The target was arsenate reductase from Methanomicrobiales, with this sequence: MKQKVLFIGTNNAARTQMAEGYLRARYGDRYEACSAGIAPTALDPLAARMMGEIGVDISKQRAKDLALFDGKEMDYVVVLCAGGVCPMFPWAKETIHVDFPDPGRATGTPDKVMAAYRRSRDAVTAWLDGRFGVK

The starting binder was this nanobody: EVQLVESGGGLVQAGGSLRLSCAASGRTGKRVTPGWFRQAPGKERTFVARIFRRGGWKYYADSVKGRFTISRDNAKNTVYLQMNSLKPEDTAIYYCAAFPSKPEDPADQYWGQGTQVTVSS

Backbone model:
């Protein structure tokens, strides 16, 4: 039976969507990946583009309200927050806090913005490989 | 479909209190738990507080934690924001918003018209 992993962020637009897609694509035989936000917006098209560069298609994923998961038990909850107090999800068997920079706040030339998204993608994917990739 | 109506805004002295209400109506109004947001003059709209329906779980922005309390009345489909120890920087239009999750819903977000809160020094 697959273990359930919920990625929680603010907007569920970039980092949490990349994490959901990567875990599903690479480790979906062991994990059931989902993601949500406390104030969801929409899937960030630059995040989808960056995941496409590594062969992971997240274009059909959508931003989801955390309320969808109210009362649903998760094996792992990964809270992606930067510099702030993160909410406790009460139905998690284990809660993991990880701090990745928000690429949606990047400014500058298109190249600099894209580089920020790649760095965020690479940080997220490397962390997932180390945490969930060990057999 | 959801309609959201805020009330309870006004002018208050620093250190004072106000209680905001957000009434939800429409066919899906019983199934949503709106959150509170605010927009100060010349600023982006920012998150203030959320309460979740089943577990009563609450979340607050750091800037209001310990001063604001969110609550709900299920019978009235209403969410409240009790604002204590108000500061001039709390001056904003306060909005409630709901985020439907079902594909058949016609909108991704429902917003109220807002209620003005002005905190004078």
């Amino acid at each position: 039976m697959k273990q359930k992993v919920l990625f929680i962020g603010t907007n569920n637009a970039a980092r949490t969507q990349m994490a959901e897609g990567y875990l599903r694509a690479r480790y979906g035989d062991r994990y059931e990946a989902c993601s949500a936000g406390i104030a969801p917006t929409a899937l960030d098209p630059l995040a989808a583009r960056m995941m496409g560069e590594i062969g992971v298609d997240i274009s059909k994923q959508r931003a989801k309200d955390l309320a969808l998961f109210d009362g649903k038990e998760m094996d792992y909850v990964v809270v992606l927050c930067a510099g702030g107090v993160c909410p406790m999800f009460p139905w998690a068997k284990e809660t993991i806090h990880v701090d990745f920079p928000d690429p949606g706040r990047a400014t500058g030339t298109p190249d600099k913005v894209m580089a920020a998204y790649r760095r965020s993608r690479d940080a997220v994917t490397a962390w997932l490989d180390g945490r969930f990739g060990v057999k | 479909e959801v309609q959201l109506v805020e009330s309870g805004g006004g002018l208050v002295q620093a250190g004072g209190s106000l209680r905001l209400s957000c009434a939800a109506s429409g066919r899906t109004g019983k199934r949503v738990t709106p959150g509170w947001f605010r927009q100060a003059p010349g600023k982006e709209r920012t998150f203030v507080a959320r309460i979740f329906r089943r577990g009563g779980w609450k979340y607050y922005a750091d800037s209001v934690k310990g001063r604001f309390t969110i609550s709900r009345d299920n019978a009235k489909n209403t969410v409240y924001l009790q604002m204590n120890s108000l500061k001039p920087e709390d001056t904003a239009i306060y909005y409630c918003a709901a985020f439907p999750s079902k594909p058949e819903d016609p909108a991704d977000q429902y917003w109220g018209q807002g209620t003005q809160v002005t905190v004078s020094s």

Every structure and every change in binding here was predicted by computation, and none was measured.

We begin with W57->I, in the binder's CDR2, numbering residues sequentially along each chain. Relative to the starting design, our first incumbent, predicted binding deteriorated. The tryptophan had rested against target L66, F89 and P90, whereas isoleucine reached only P90. Binder F47 picked up target A39, but binder R53 lost its backbone hydrogen bond to target D70. Isoleucine was probably too small to span this hydrophobic patch, and the swap was dropped.

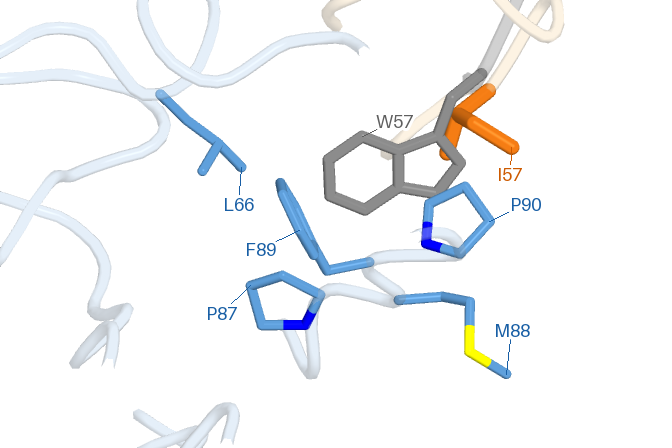
W57->I beside target L66, F89 and P90, with the old side chain gray, the new one orange and target residues blue. Each close-up shows one of several predicted models, with close polar atoms joined by dashes; the description keeps to bonds found in a majority of the models.

R53->K, also in CDR2, appeared to have essentially no effect on predicted binding. Either residue hydrogen-bonded to target D70 through its backbone, which may be why exchanging one positive side chain for another mattered so little. The incumbent stayed.

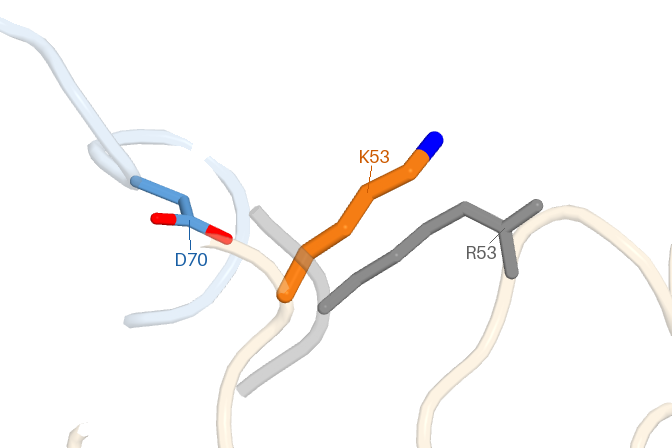
R53->K beside target D70.

The Y59->R/F99->Y mutant's modelled grip on the target was far looser than before. In the incumbent, Y59 of CDR2 lay against target I38 and P87, and F99 of CDR3 against target A39, P40 and D65. The mutant could not be placed reliably, so there were no new contacts to read. Adding a charge and a hydroxyl at largely nonpolar contacts could have hurt at either site, and neither swap was kept.

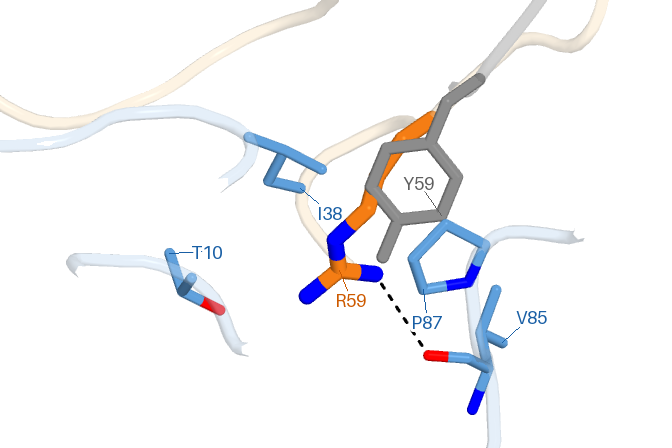
Y59->R among target I38, V85 and P87.

There was reason to expect that R50->Y/S101->Y made binding much weaker. R50, in CDR2, had formed a salt bridge with target D65 and a hydrogen bond to the backbone of target I38, while S101, in CDR3, touched target L68. No trustworthy arrangement emerged for the mutant. Tyrosine could not supply arginine's charge, and it may have been too bulky at 101, but the two effects could not be separated. Both swaps were discarded.

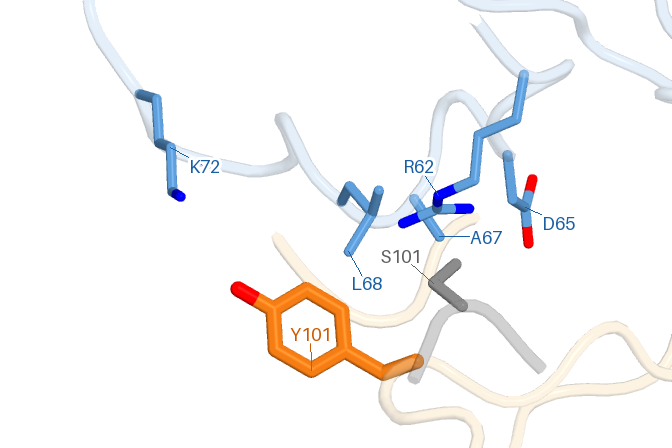
S101->Y near target D65, A67 and L68, with the mutant laid onto the earlier design's pose.

Per the model, binding after F52->K/R54->K moved sharply downward, so the incumbent held. Both positions were in CDR2, where F52 had covered target L66 and A67, and R54 had leaned on target D70 and G71, its backbone bonded to D70. The mutant's position on the target was uncertain. Putting a charge against leucine and alanine seemed the likelier problem, though the pair did not isolate it.

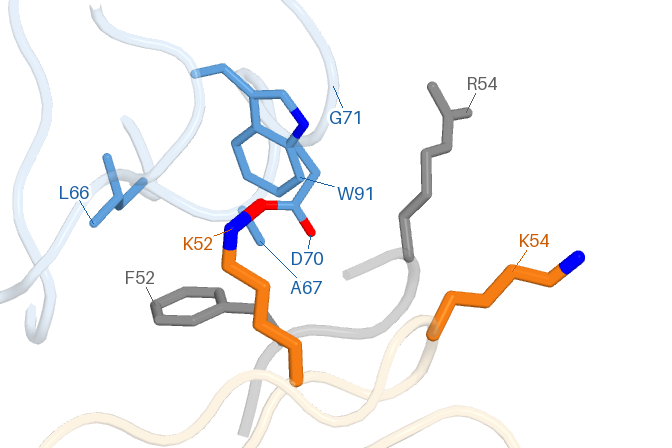
F52->K/R54->K with target L66, A67, D70 and G71.

Then came F52->W alone, and relative to the incumbent, predicted binding deteriorated severely. Again there was no dependable complex to inspect. Since tryptophan is also aromatic, we might infer that the space beside target L66 and A67 suited a single ring better than a fused pair. F52 stayed.

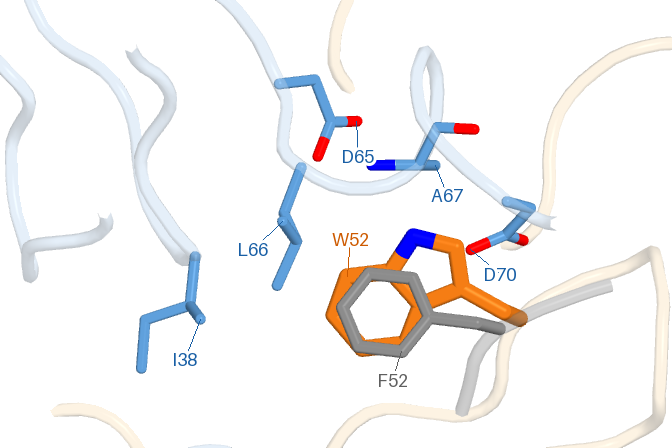
F52->W next to target D65, L66, A67 and D70.

P103->S, in CDR3, appeared to improve binding in the model. The proline had made no lasting contact, and serine only grazed target K64 and L68. The gains lay further along the loop, where binder A107 settled onto target P40 and formed a backbone-to-backbone hydrogen bond with target A63. Proline restricts the backbone, so removing it may have let the loop lie closer. This mutant became the incumbent.

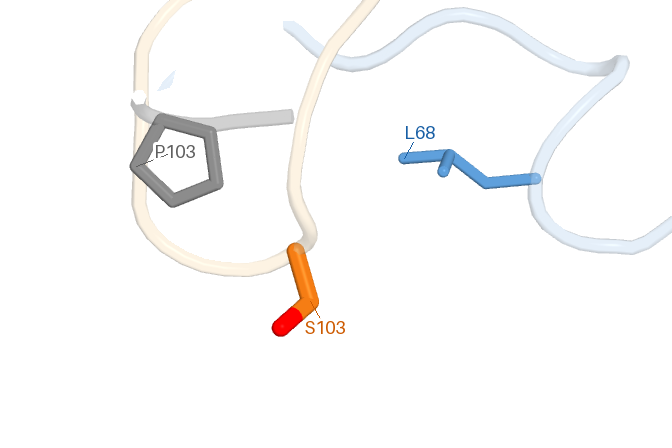
P103->S near target L68, with the old binder laid onto the new pose.

The R54->V/F99->Y mutant's predicted grip was much looser than the new incumbent's. Valine preserved the backbone bond to target D70 and the packing against target D70 and W91. Tyrosine kept target P40 and D65 and bonded to the P40 backbone, but let go of A39. The whole binder also shifted: its W57 left target L66 and F89, and its F52 traded target A67 for D70, F89 and W91. Having now figured in two large losses, F99->Y was the natural suspect, although neither mutant tested it alone. The incumbent stood.

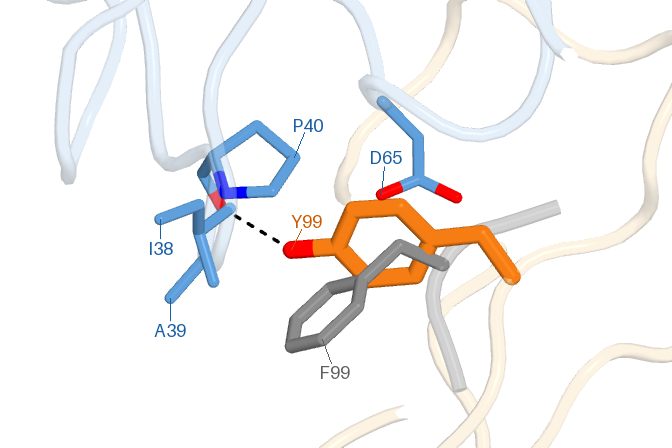
F99->Y against target A39, P40 and D65.

There was reason to expect that Y59->L/P106->Y made binding much stronger. In CDR2, leucine kept target P87 and exchanged I38 for M88, a plausible partner for an aliphatic side chain. In CDR3, tyrosine lay against target R62 as proline had, perhaps offering the arginine a broader face. The binder's framework D62 also came to rest on target G84. Either swap or both could have been responsible, and they went forward together, joining S103 in the new incumbent.

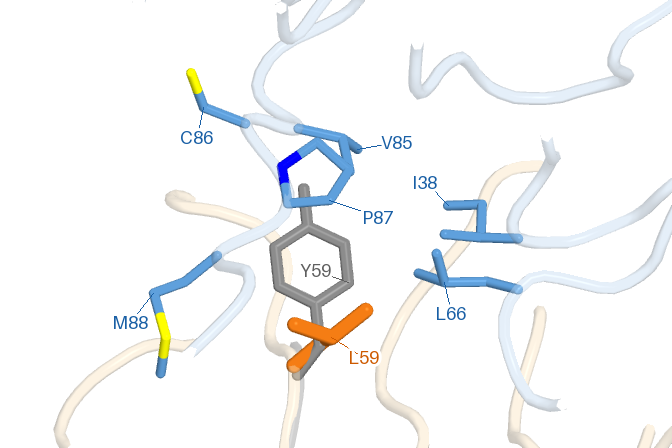
Y59->L with target I38, P87 and M88.

Per the model, binding after W57->F moved downward. By now the tryptophan touched target L66, D70, F89, P90 and W91 and hydrogen-bonded to the M88 backbone. Phenylalanine retained only F89, P90 and W91. Binder R53 regained its backbone bond to target D70, while binder Y106 came off target R62. Together with the isoleucine result, this suggested that the site favored the full breadth of the indole, and perhaps its hydrogen-bond donor too. W57 was retained.

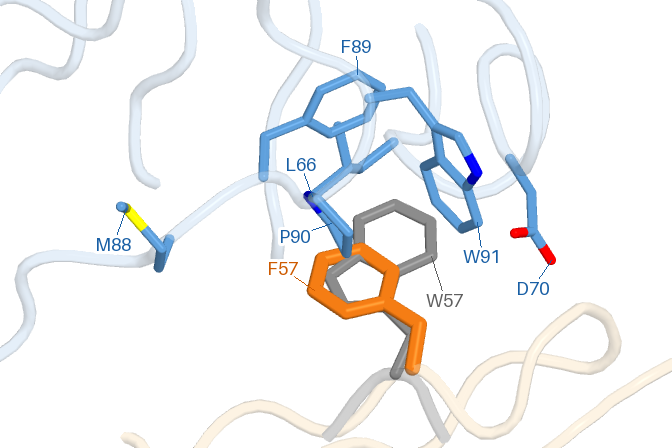
W57->F amid target L66, M88, F89, P90 and W91.

For R54->L/S101->A, predicted binding persisted roughly unchanged. Leucine gave up the salt bridge to target D70 and the contacts with G71 and W91, yet still touched D70 and bonded to it through the backbone. Alanine brushed target L68, where serine no longer had a steady contact, and binder A107 slipped off target P40. The arginine's charge thus looked dispensable, unless the alanine was compensating. Neither swap was carried forward.

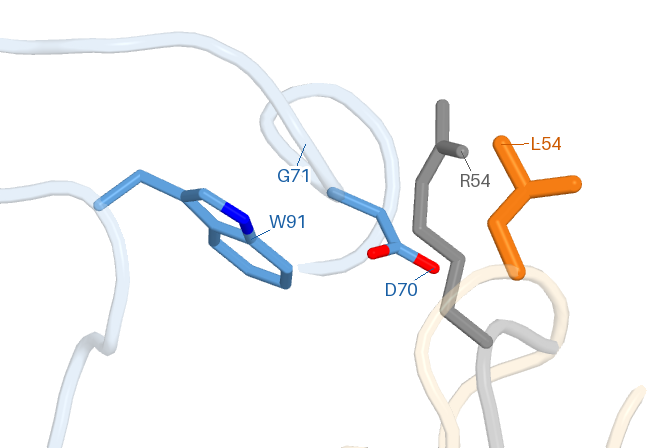
R54->L beside target D70, G71 and W91.

L59->N appeared to leave computed binding about where it was. Asparagine kept target P87 and M88, added I38, and hydrogen-bonded to the M88 backbone. Meanwhile binder W57 lost its own bond to that backbone, packing against M88 and bonding to target D70 instead. The hydrogen bonds may have been rearranged with little net benefit, especially as a polar group must shed water to make them. The incumbent kept L59.

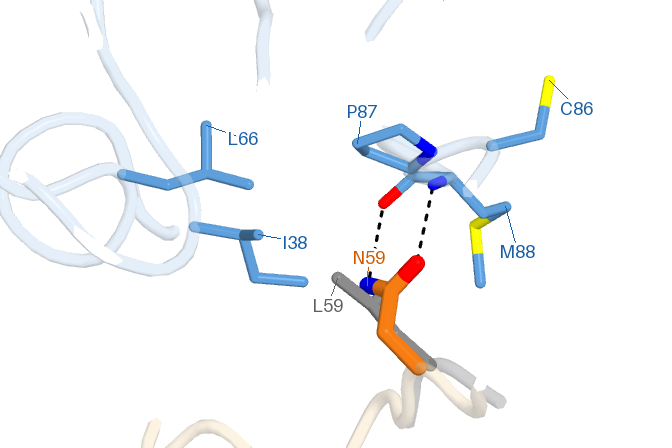
L59->N near target I38, P87 and M88.

The F99->R/E104->D mutant's grip, as modelled, was far looser than before. Of the phenylalanine's partners, target A39, P40 and D65, arginine held only P40. Aspartate, at a previously unengaged CDR3 position, made a salt bridge with target R62. Binder Y106 and A107 lost target R62 and P40 respectively, and binder L59 traded target M88 for I38. A flexible, charged chain was probably a poor substitute for the ring at 99, even with a new salt bridge nearby. The pair was set aside.

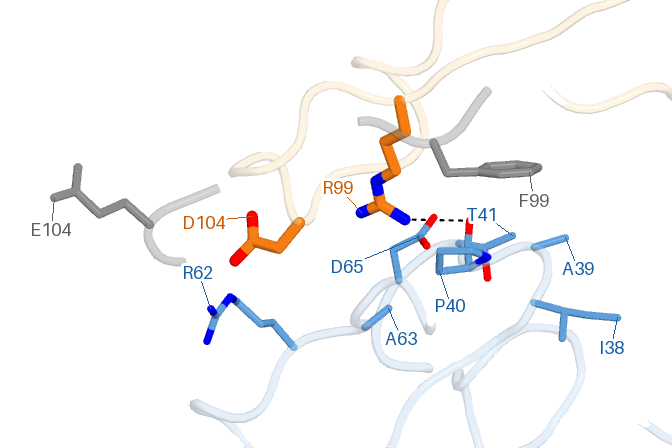
F99->R/E104->D with target A39, P40, R62 and D65.

There was reason to expect that F99->I, by itself, made binding much weaker. Isoleucine still reached target P40 and D65 but missed A39. Elsewhere, binder R54 lost its backbone bond to target D70, binder Y106 left target R62, and binder Q109 lost its bond to the target P40 backbone. Here the effect belonged to position 99 alone. Hydrophobicity was apparently not enough, and the flat ring may have helped seat the rest of the interface. F99 remained.

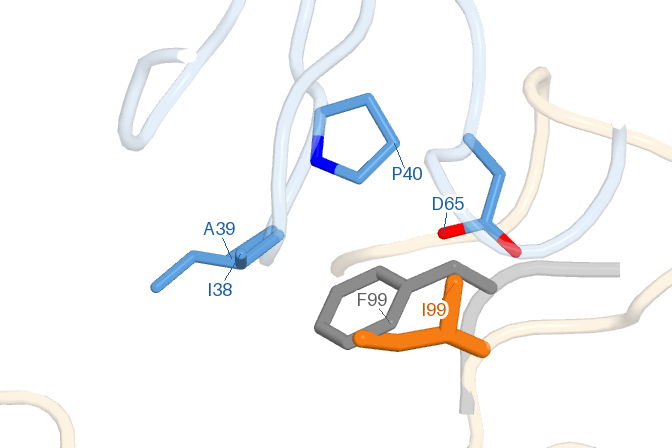
F99->I against target A39, P40 and D65.

Per the model, binding after S103->V/A107->G, both in CDR3, moved neither up nor down to speak of. Valine, like serine, found no steady partner. Glycine gave up alanine's contact with target P40 and only skimmed T41, while binder Y106 gained target A63 and K64. These changes may have offset each other, and the incumbent was unchanged.

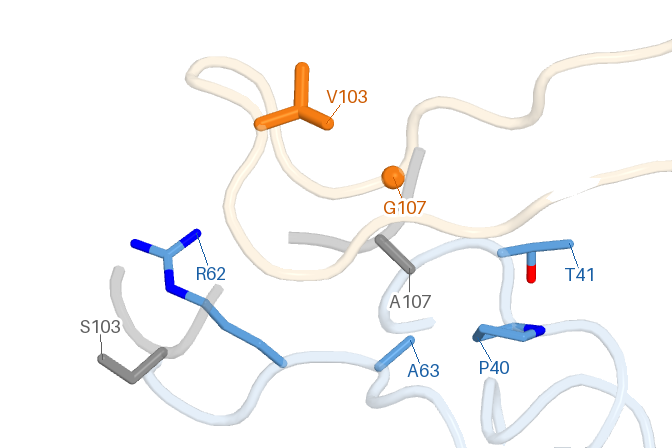
S103->V/A107->G near target P40, T41, R62 and A63.

With R50->K/S103->A, predicted binding deteriorated relative to the incumbent. Lysine reproduced both the salt bridge to target D65 and the bond to the I38 backbone, and alanine lightly brushed target A63, so the local contacts did not explain the loss. Elsewhere, binder T33 gained target A67, but binder F99 lost target D65 and binder A107 lost target P40. Arginine's broad, flat tip may have organized its neighbors better, though alanine could not be cleared of blame. Both swaps were dropped.

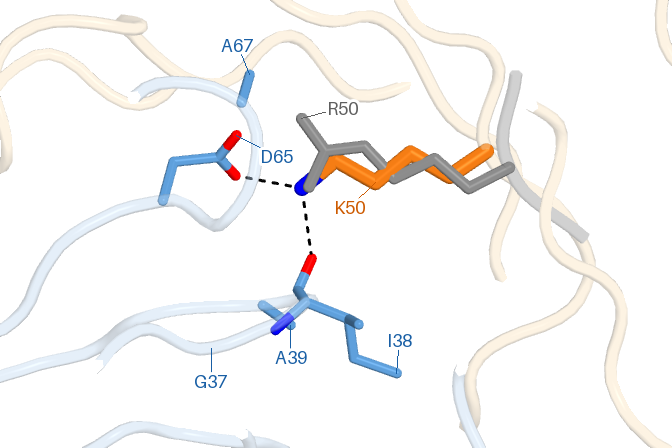
R50->K beside target I38 and D65.

F99->I/Y106->F appeared to impair predicted binding heavily. Isoleucine again kept target P40 and D65 without A39. Phenylalanine at 106 lost tyrosine's contact with target R62 and made only glancing contact with P40, A63 and D65. Binder A107 left target P40, while binder L59 gained target I38. Because F99->I alone had already caused a large loss, this said little about the hydroxyl at 106. The incumbent held.

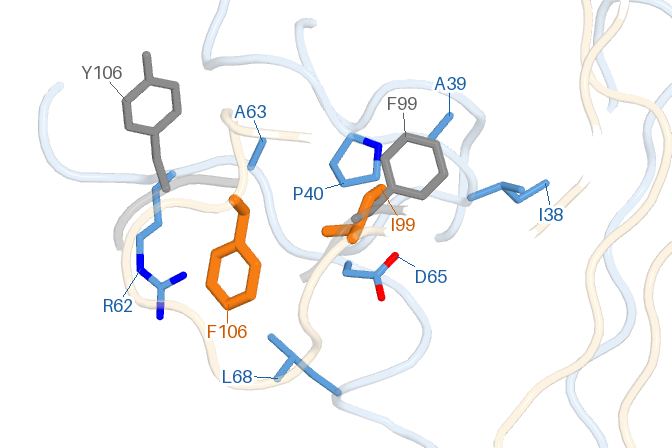
F99->I/Y106->F among target A39, P40, R62 and D65.

The E104->D mutant's computed grip was not appreciably tighter or looser than before. Neither acid engaged the target steadily, and the salt bridge to target R62 seen alongside F99->R did not recur. That pointed to the arginine as the likely cause of the earlier pair's loss. The swap was not kept.

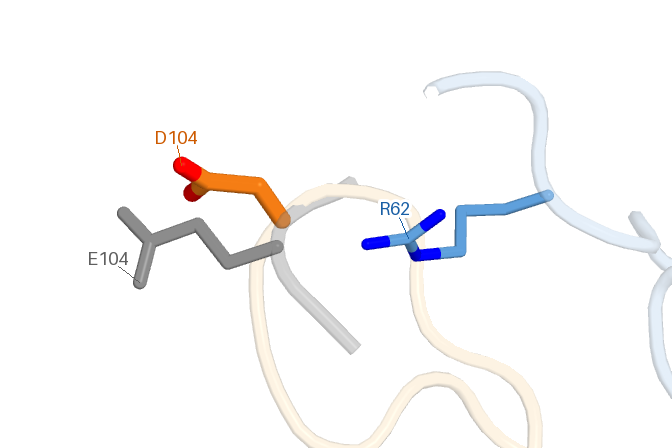
E104->D near target R62.

The best design overall therefore carried Y59->L/P103->S/P106->Y. It was predicted, with a confidently modelled interface, to bind far better than the start, and this was its sequence: EVQLVESGGGLVQAGGSLRLSCAASGRTGKRVTPGWFRQAPGKERTFVARIFRRGGWKLYADSVKGRFTISRDNAKNTVYLQMNSLKPEDTAIYYCAAFPSKSEDYADQYWGQGTQVTVSS

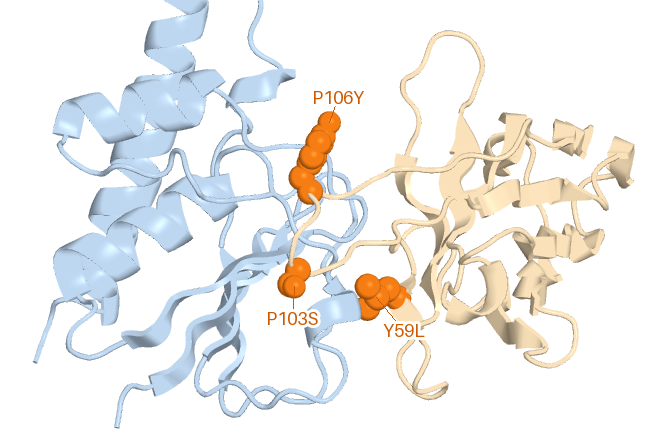
The whole final complex, with the target pale blue, the binder pale orange and the side chains of Y59->L/P103->S/P106->Y as orange spheres.

So what did this target want from a binder? The predictions favored aromatics of particular sizes: F52 against target L66 and A67, W57 across target L66 and F89 to W91, and F99 over target A39, P40 and D65. They also favored keeping binder R50 beside target D65 and the I38 backbone, although it was only ever changed in pairs. The gains came from replacing proline at binder position 103, probably freeing CDR3, and from the combination of L59 on target P87 and M88 with Y106 on target R62.

The predictions were more permissive where the binder used its backbone, at 53 and apparently 54, or made little contact, at 104, and they accepted asparagine in place of leucine at 59. What they argued against was shrinking W57, enlarging F52, or replacing F99, even with another hydrophobic residue. Every mutant that put a positive charge in place of an interface aromatic was also predicted to bind far worse, though each carried a second swap.